# Recognition of a Smr/MutS family protein by an antibody Fv: side-chain swaps at the interface

The target was a Smr/MutS family protein from Myxococcia, possibly one domain of the full protein.

Target sequence: MPPPAGGRAFVSPSKAAEPLLLEREANGLVLGKRPKAHRSILDALEDPRLEVDAKCDLHGHTAREAEREVLRFVRECQSRGKRWVLIIVGKGKHSAGGKPTLQSSVADALAKRAPARYVLAFRTAPRHLGGAGALVARLVDRL

Starting antibody Fv, with each chain numbered sequentially from its first residue: VH: DVQLKQSGPGLVQPSQSLSITCTVSGFSLTDYNVHWVRQSPGKGLEWLGVIEHDGKTHYNAAFISRLTISKDNSKSQVFFKMNSLQANDTGIYYCGRESLRGYINYWGQGTSVTVSS VL: DIQMTQTTSSLSASLGDRVTISCRASQDVRNHLNWYQQKPDGTVKLLIYYASNLYSGVPSRFSGSGSGTDYSLTISNLEQEDIATYFCQQDPRRPLTFGGGTKLEIK

In silico complex, binder last:
């Protein structure tokens, strides 16, 4: 008798894929959340003791490669019931001179493109999970 | 650019109703919650209620019997109506948009309301 | 309901001073504590969220600290534009509740 986890939504990825709202903070942090997801999901993403269930390393990828890989990663993780995932984007040398960074590109994908089907919320990782070099996400619960 | 602009009368007679319209721009009412807060000389800031992105409302128990919050998503307007006003309802009434993080990050300019006989 | 208390209702200080405004919650708010500035013309702006995070566009002379039930807003190097009333507010529970405010005047 497994109860619904997290309490948000048991939603088929193909049916409930609404874009996430994306907020960008002046200090460079990003935050995404489905409009209907409960705010408490963001509290969990900000918890300094947060542990993730899986990691994906996109360090060194182009933006197009990273979008494809993050889609595969979040889809696979969601299908296996993983809830909290880490997406490593690295800080990148080109972030010093040019924008967008890989973090910015992956954040756009998670909020607005195919990966959004599998994501309830995400943010720039807290320091213990890599800070600006990573994003941490809460995935849609498995049915 | 996110803005909340308030309208409505400033002078109300006792026992009458107060209506304020909060017209929003720069965001969709289907995506964000809008709160109402008032400031009175005797009680400071009081939360009155919220209308959520999906239209569900929650009210402060002290006001639930006489307060109605509603909205028209297509007109980007939130409506505040409070009945049976008394002198101690005098104050400044604000609407405010809730951030994804739960704080109110954009406030209307305020509507000053005086209840006098 | 969670009651928020600011024991200092008004405060006078000189330009360039450092001031600290205290706020106490009646129960643990787990750093879900925000600080707002209300200017004399009635304009309200967010300064600090989650106890210590500086909101976008807010000068760095503002800072927040605290945990549990006890929180503080610190303004260093006071400027004329800092004449305002400052409110703490908790948001983990509805009804949202505010402190009574601390009115800051500059001599």
């Amino acid at each position: 008798m497994p109860p619904p986890a997290g309490g948000r939504a048991f939603v088929s990825p193909s049916k409930a894929a609404e874009p996430l709202l994306l907020e960008r903070e002046a200090n460079g942090l990003v935050l995404g959340k489905r409009p209907k997801a409960h705010r408490s999901i963001l509290d969990a993403l900000e918890d300094p003791r947060l542990e993730v269930d899986a990691k994906c390393d996109l360090h060194g990828h182009t933006a197009r490669e990273a979008e494809r890989e993050v889609l595969r990663f979040v889809r696979e993780c969601q299908s296996r019931g993983k809830r909290w995932v880490l997406i490593i984007v690295g800080k990148g040398k080109h972030s010093a001179g040019g924008k967008p960074t890989l973090q910015s590109s992956v954040a756009d994908a998670l909020a607005k493109r195919a990966p959004a089907r599998y994501v309830l919320a995400f943010r720039t990782a807290p320091r213990h999970l890599g800070g600006a070099g990573a994003l941490v996400a809460r995935l849609v619960d498995r049915l | 650019d996110v803005q909340l602009k308030q309208s409505g009368p400033g002078l109300v007679q006792p026992s009458q109703s107060l209506s304020i319209t909060c017209t929003v721009s720069g965001f969709s009412l289907t995506d964000y919650n809008v709160h109402w807060v008032r400031q009175s000389p005797g009680k400071g800031l009081e939360w009155l209620g919220v209308i959520e992105h999906d239209g569900k409302t929650h009210y402060n128990a002290a006001f639930i019997s006489r307060l109605t919050i509603s909205k028209d998503n297509s007109k980007s307007q939130v409506f505040f109506k409070m009945n049976s006003l008394q002198a101690n309802d005098t104050g400044i009434y604000y609407c405010g948009r809730e951030s994804l993080r739960g704080y109110i990050n954009y406030w209307g300019q305020g509507t000053s309301v005086t209840v006098s006989s | 309901d969670i009651q928020m208390t600011q024991t200092t209702s008004s405060l006078s200080a000189s330009l360039g001073d450092r001031v600290t405004i205290s706020c106490r919650a009646s129960q643990d708010v787990r750093n879900h504590l925000n600080w707002y500035q209300q200017k004399p013309d009635g304009t309200v702006k967010l300064l600090i969220y989650y106890a210590s995070n500086l909101y976008s566009g807010v000068p760095s002379r503002f800072s927040g600290s605290g945990s549990g039930t006890d929180y503080s807003l610190t303004i260093s190097n006071l400027e004329q534009e800092d004449i305002a009333t400052y409110f703490c507010q908790q948001d983990p529970r509805r009804p949202l509740t505010f402190g009574g405010g601390t009115k800051l005047e500059i001599k």

Every structure, contact and change in affinity described here was computed, and no laboratory measurement of binding supports any of them.

## CDR-H3 and the target strand at E23

The first mutant carried the swap L100M in VH, in CDR-H3, and its predicted affinity was lower than that of the starting design, which remained the reference. L100 had packed on the target's L21, E23 and K33, while its backbone hydrogen-bonded to E23. M100 spread over more of the surface, adding L22, L31 and G32, but the backbone bond was gone, as was the neighbouring hydrogen bond from VH S99 to E23. The likely reason is that wider nonpolar contact did not repay the lost polar contacts.

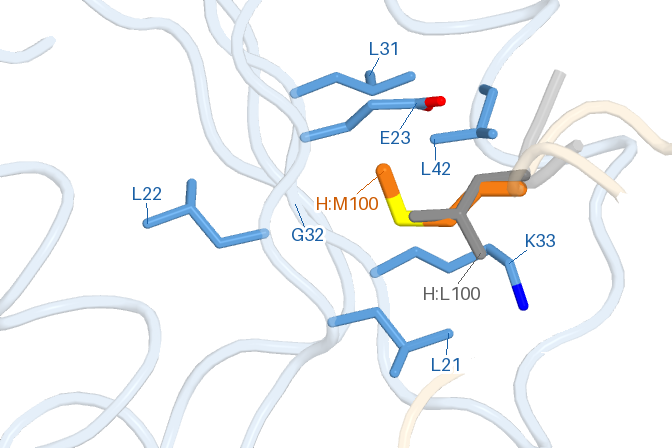
VH L100M in close-up, with the old side chain in gray, the new one in orange and target residues, including L21, E23 and K33, in blue. Dashes in these pictures mark polar contacts in a single prediction; the text counts only contacts that most of the models share.

The next mutant combined two CDR-H3 swaps in VH, R97L and S99R. It was predicted to weaken binding severely, so the reference was unchanged. In the reference, R97 only grazed the target's E23, and S99 hydrogen-bonded to it. The model could not place the mutant reliably on the target, so there were no new contacts to compare. One plausible factor is that R97L removed a positive charge close to an acidic residue, but the two swaps were not separated.

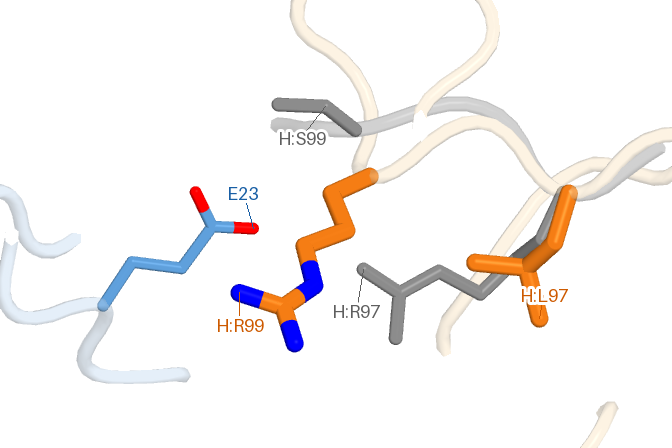
VH R97L and S99R laid onto the earlier design's pose, beside target E23.

## The VL loops at D43, E46 and R39

Two swaps in VL came next, Y50R in CDR-L2 and P92K in CDR-L3. The modelled interface improved, and this mutant became the reference. Y50 had made only marginal contact with the target's E46. R50 packed on D43 and formed salt bridges with both D43 and E46, a natural match between a basic side chain and two acidic ones. P92 had lightly touched the target's R39, whereas K92 hydrogen-bonded to it through its backbone. The charge pairing at position 50 probably helped, though the pair of swaps leaves its share unproven.

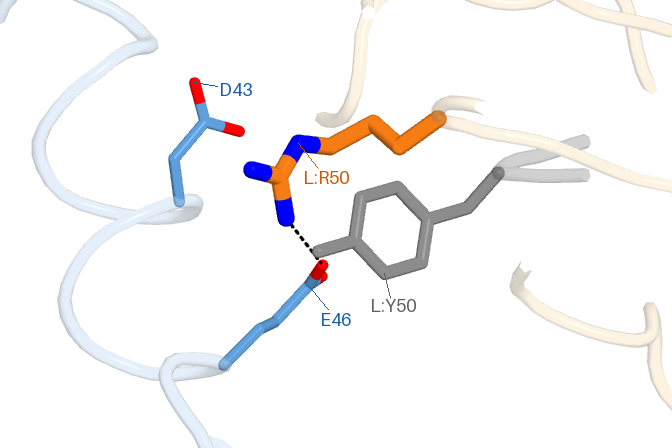
VL Y50R, with target D43 and E46.

## CDR-H1 and the VL surface around R39

VH D31E, in CDR-H1, was then paired with VL D91N, in CDR-L3. Predicted affinity was essentially unchanged, and the reference stood. E31 only brushed the target's L21, on which D31 had packed. N91 lost the salt bridge that D91 had made with the target's R39, since asparagine is uncharged, but its backbone kept a hydrogen bond to the same residue. Nearby, VL H32 gained a hydrogen bond to R39, while VL R50 lost its salt bridge with E46. These mixed changes may have roughly cancelled out.

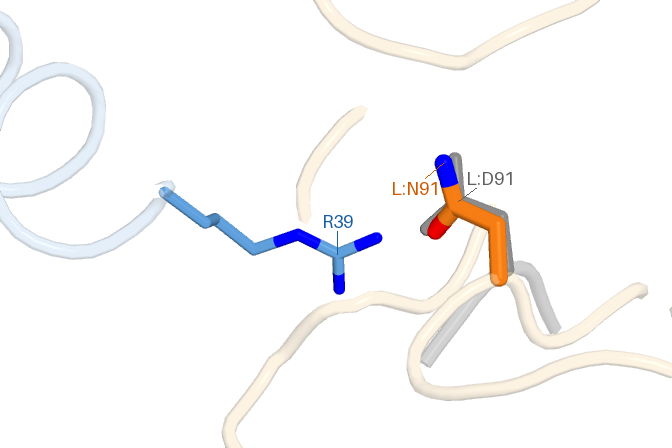
VL D91N, with target R39.

VH D31E appeared again, this time with VL H32R in CDR-L1, and no real change in affinity was predicted. The reference was kept. E31 packed on L21 and formed a salt bridge with the target's K112. H32 had made slight contact with R39 and D43; R32 packed on R39 despite their like charges and formed a salt bridge with D43. Against that, VL R50 again lost its salt bridge with E46. A basic residue at VL 32 thus faced one favourable and one unfavourable charge, which may explain the lack of a clear shift.

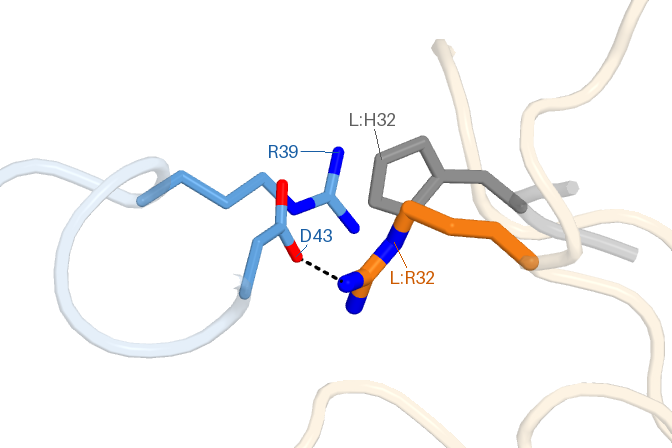
VL H32R, with target R39 and D43.

Tested alone, VH D31E left the predicted affinity about where it was, and the reference did not move. E31 kept the packing on the target's L21 and added the salt bridge with K112. Both residues are acidic and differ by only a little length, so a small effect is unsurprising. The new salt bridge, at least, brought no visible predicted benefit.

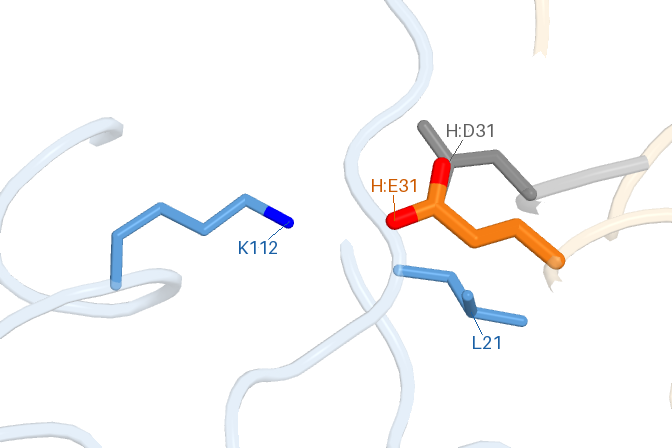
VH D31E, with target L21 and K112.

VL H32R and D91N were next combined. This mutant was predicted to strengthen binding, and it became the reference. R32 formed a salt bridge with the target's D43 while sitting near the like-charged R39. N91 gave up the salt bridge with R39 but retained its backbone hydrogen bond. Elsewhere, VH D31 stopped packing on L21. Each VL swap had made no clear difference when accompanied by VH D31E, so the gain could not be assigned to either one, and the contacts do not explain why the pair did better.

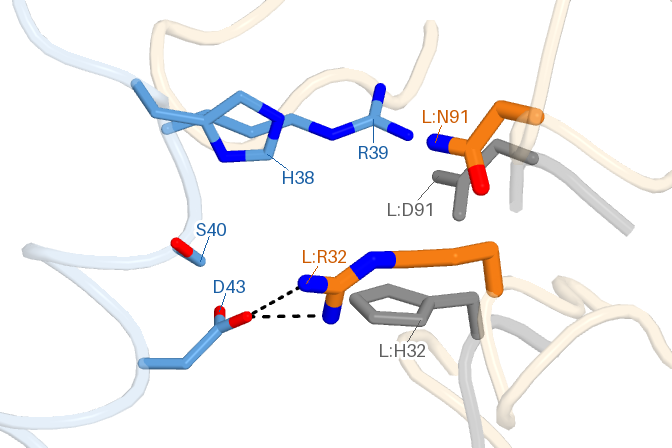
VL H32R and D91N, with target R39 and D43 among the residues drawn.

## CDR-H3 and CDR-H1 along the acidic strand

VH N105D, in CDR-H3, was predicted to reduce affinity, and the reference stayed in place. N105 had barely touched the target's E23, while D105 put a second negative charge close to it. Around the swap, VH S99 lost its hydrogen bond to E23, VH H53 no longer packed on L21, and VH L100 no longer packed on L31; only the packing of VH D31 on L21 returned. Repulsion between the two acids is the probable cause.

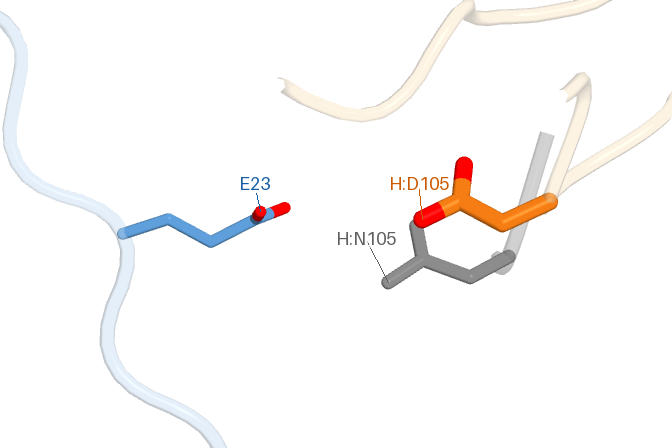
VH N105D, with target E23.

VH Y32L, in CDR-H1, was expected to enhance affinity and was carried forward as the reference. Y32 had packed on the target's E23 and hydrogen-bonded to the backbone of R24. L32 kept the packing but, having no polar group, lost the hydrogen bond. Its neighbours changed too: VH D31 now packed on L22 and hydrogen-bonded to that residue's backbone, and VH R97 packed on E23, although VH R101 lost a salt bridge with E25. Leucine's smaller side chain may have given these neighbours room to settle.

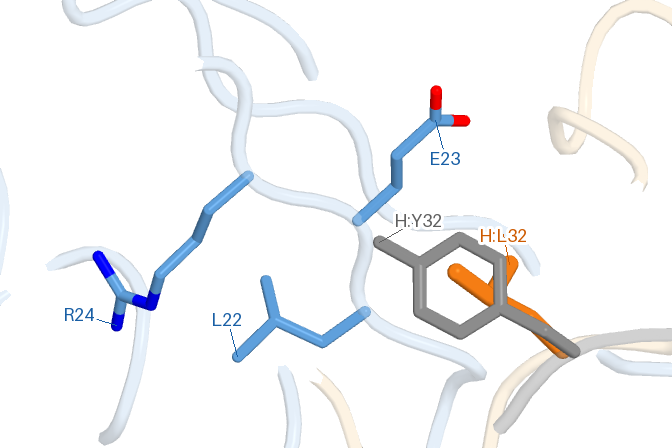
VH Y32L, with target L22, E23 and R24.

VH D31E returned on this new background, together with VH Y103F in CDR-H3. A gain was predicted, and the mutant became the reference. D31 and E31 were much alike here: both hydrogen-bonded to the backbone of the target's L22, packed on L22 and paired with K112, though E31 no longer packed on L21. Y103 had only skimmed E25, and F103 made no lasting contact at all. VH N105 also lost a hydrogen bond to E23. The contacts therefore do not account for the gain, and neither swap can be credited with it.

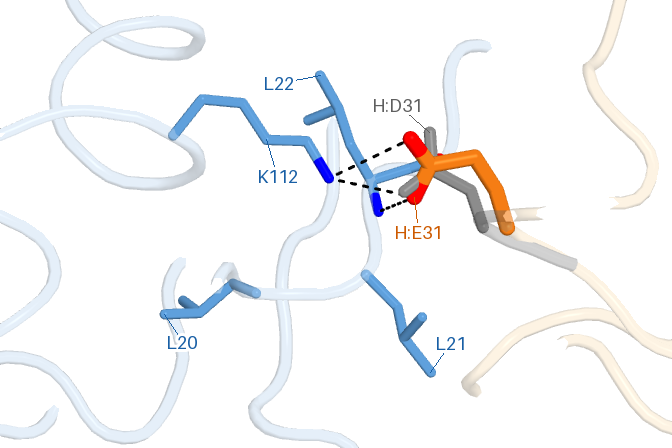
VH D31E, with target L21, L22 and K112 among the residues drawn.

## Charged positions in CDR-H1 and CDR-L2

The following mutant joined VH E31T with VL R50Y, which restored the tyrosine of the starting design. A large predicted loss followed, and the reference held. T31 merely touched the target's L21 and L22, losing the hydrogen bond to the L22 backbone and the salt bridge with K112. Y50 grazed D43, where R50 had paired with both D43 and E46. Both swaps replaced a charged side chain with a neutral one, so lost charge pairing is a reasonable explanation, but the damage cannot be divided between them.

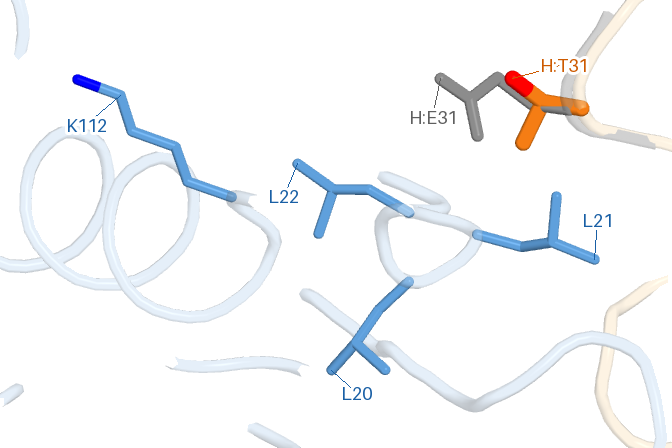
VH E31T, with target L21, L22 and K112 among the residues drawn.

VH L32D and R97Y, in CDR-H1 and CDR-H3, were tried together, and the modelled interface deteriorated sharply. The reference was retained. L32 had packed on the target's E23; R97 had packed there too, with salt bridges to E23 and E25. No dependable placement of the mutant emerged, so its contacts cannot be read. In terms of charge, one swap introduced an acid beside an acidic patch and the other removed a base from it, either of which could have hurt.

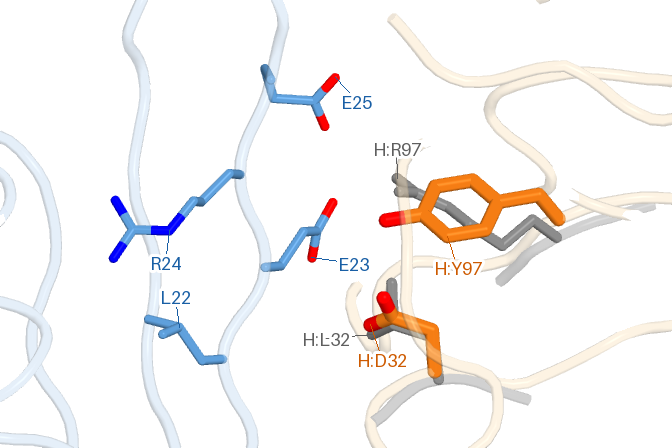
VH L32D and R97Y laid onto the earlier design's pose, with target E23 and E25 among the residues drawn.

Two CDR-L2 swaps in VL, R50N and S56D, left predicted affinity nearly level, and the reference was not replaced. N50 lost the salt bridges with the target's D43 and E46 but hydrogen-bonded to D43. D56 kept the hydrogen bond to N27 that S56 had made. A polar side chain at position 50 may partly stand in for a charged one, although a compensating effect from S56D cannot be excluded.

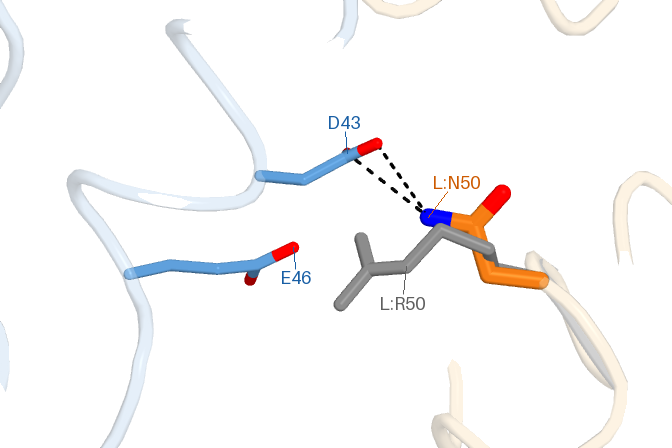
VL R50N, with target D43 and E46.

## The core of CDR-H3

VH R97K and L100V were combined in CDR-H3, and affinity was predicted to fall steeply, leaving the reference as it was. K97 kept its positive charge and its salt bridge with the target's E23, but lost the one with E25 and the packing on E23. V100 still hydrogen-bonded to E23 through its backbone and still packed on L21, E23 and L31. Farther off, VH E31 lost its hydrogen bond to the L22 backbone and VH R101 its packing on L42. The poorer contacts of K97 may have contributed, but the swaps were not tested apart.

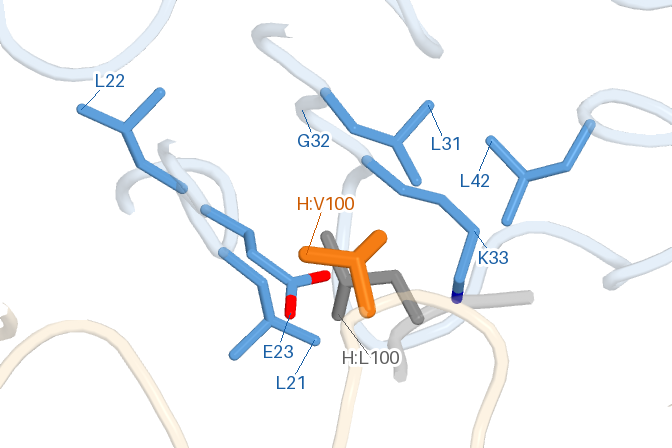
VH L100V, with target L21, E23 and L31 among the residues drawn.

VH R101P and G102D, also in CDR-H3, were predicted to weaken binding greatly, and the reference remained. R101 had packed on the target's L31 and L42 despite the nearby like charge of R123, while G102 had made slight contact with R39. The mutant had no trustworthy modelled position on the target. Proline is rigid and glycine unusually flexible, so a changed loop shape is a likely contributor, though not a demonstrated one.

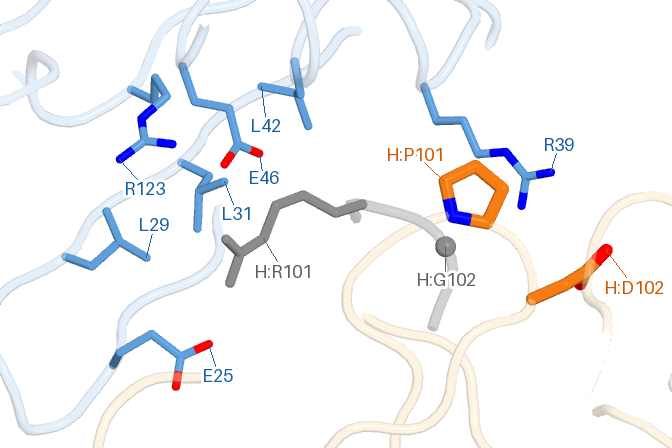
VH R101P and G102D laid onto the earlier design's pose, with target L31, L42 and R123 among the residues drawn.

VH R101F was paired with VL K92R, in CDR-L3, and a severe loss of affinity was predicted, so the reference was kept. F101 still packed on the target's L31 and L42 and added E46. K92 had barely met R39, and R92 had no stable contact. VH N105 even gained a hydrogen bond to E23. Nothing in these contacts explains the size of the loss.

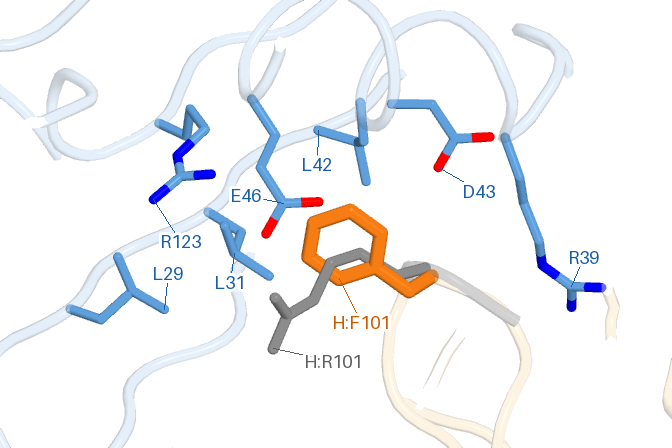
VH R101F, with target L31, L42 and E46 among the residues drawn.

## The assembled interface

The best design was the mutant that introduced VH D31E and Y103F, built on the earlier accepted swaps VH Y32L and VL H32R, Y50R, D91N and P92K. Its predicted affinity was far higher than that of the starting design.

Best design: VH: DVQLKQSGPGLVQPSQSLSITCTVSGFSLTELNVHWVRQSPGKGLEWLGVIEHDGKTHYNAAFISRLTISKDNSKSQVFFKMNSLQANDTGIYYCGRESLRGFINYWGQGTSVTVSS VL: DIQMTQTTSSLSASLGDRVTISCRASQDVRNRLNWYQQKPDGTVKLLIYRASNLYSGVPSRFSGSGSGTDYSLTISNLEQEDIATYFCQQNKRRPLTFGGGTKLEIK

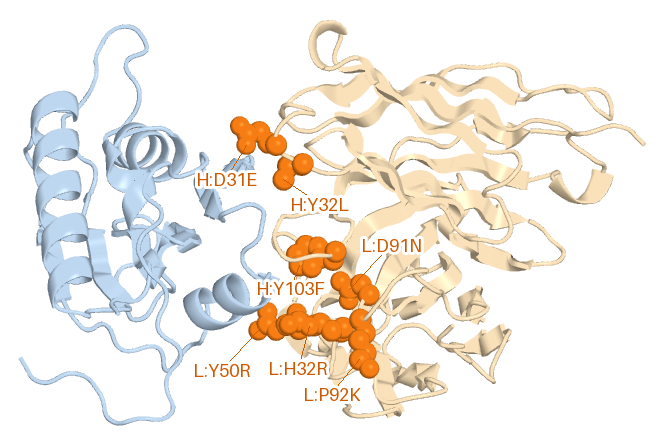
The whole complex, with the target in pale blue, the binder in pale orange and the side chains that differ from the starting design as orange spheres.

## What this target wants from a binder

The predictions favoured a CDR-H3 that met the acidic strand residues E23 and E25 with basic and neutral polar groups. At VH 97, arginine was the best choice seen; leucine, tyrosine and lysine all appeared in mutants that fared much worse, though always beside another swap. VH 105 was better as asparagine than as aspartate. VH 100 favoured leucine: methionine was worse alone, and valine belonged to a failing pair. Arginine at VH 101 also seemed worth keeping, since proline and phenylalanine both came with large losses, again in pairs.

In CDR-H1, leucine at VH 32 was preferred to tyrosine, and an acid there was best avoided. VH 31 suited an acidic side chain, which could reach K112 and the L22 backbone; aspartate and glutamate were nearly equivalent when compared directly.

On the VL side, D43 and E46 favoured basic or polar partners. Arginine at VL 50 was a sound choice, asparagine was tolerated alongside S56D, and tyrosine looked risky. Arginine at VL 32 paired with D43 and worked well with asparagine at VL 91, whose backbone still held R39.

The broad advice was to avoid adding negative charge near E23, to leave the CDR-H3 core largely alone, and not to judge a swap by its amount of contact, since several mutants kept or widened their packing and were still predicted to bind less well.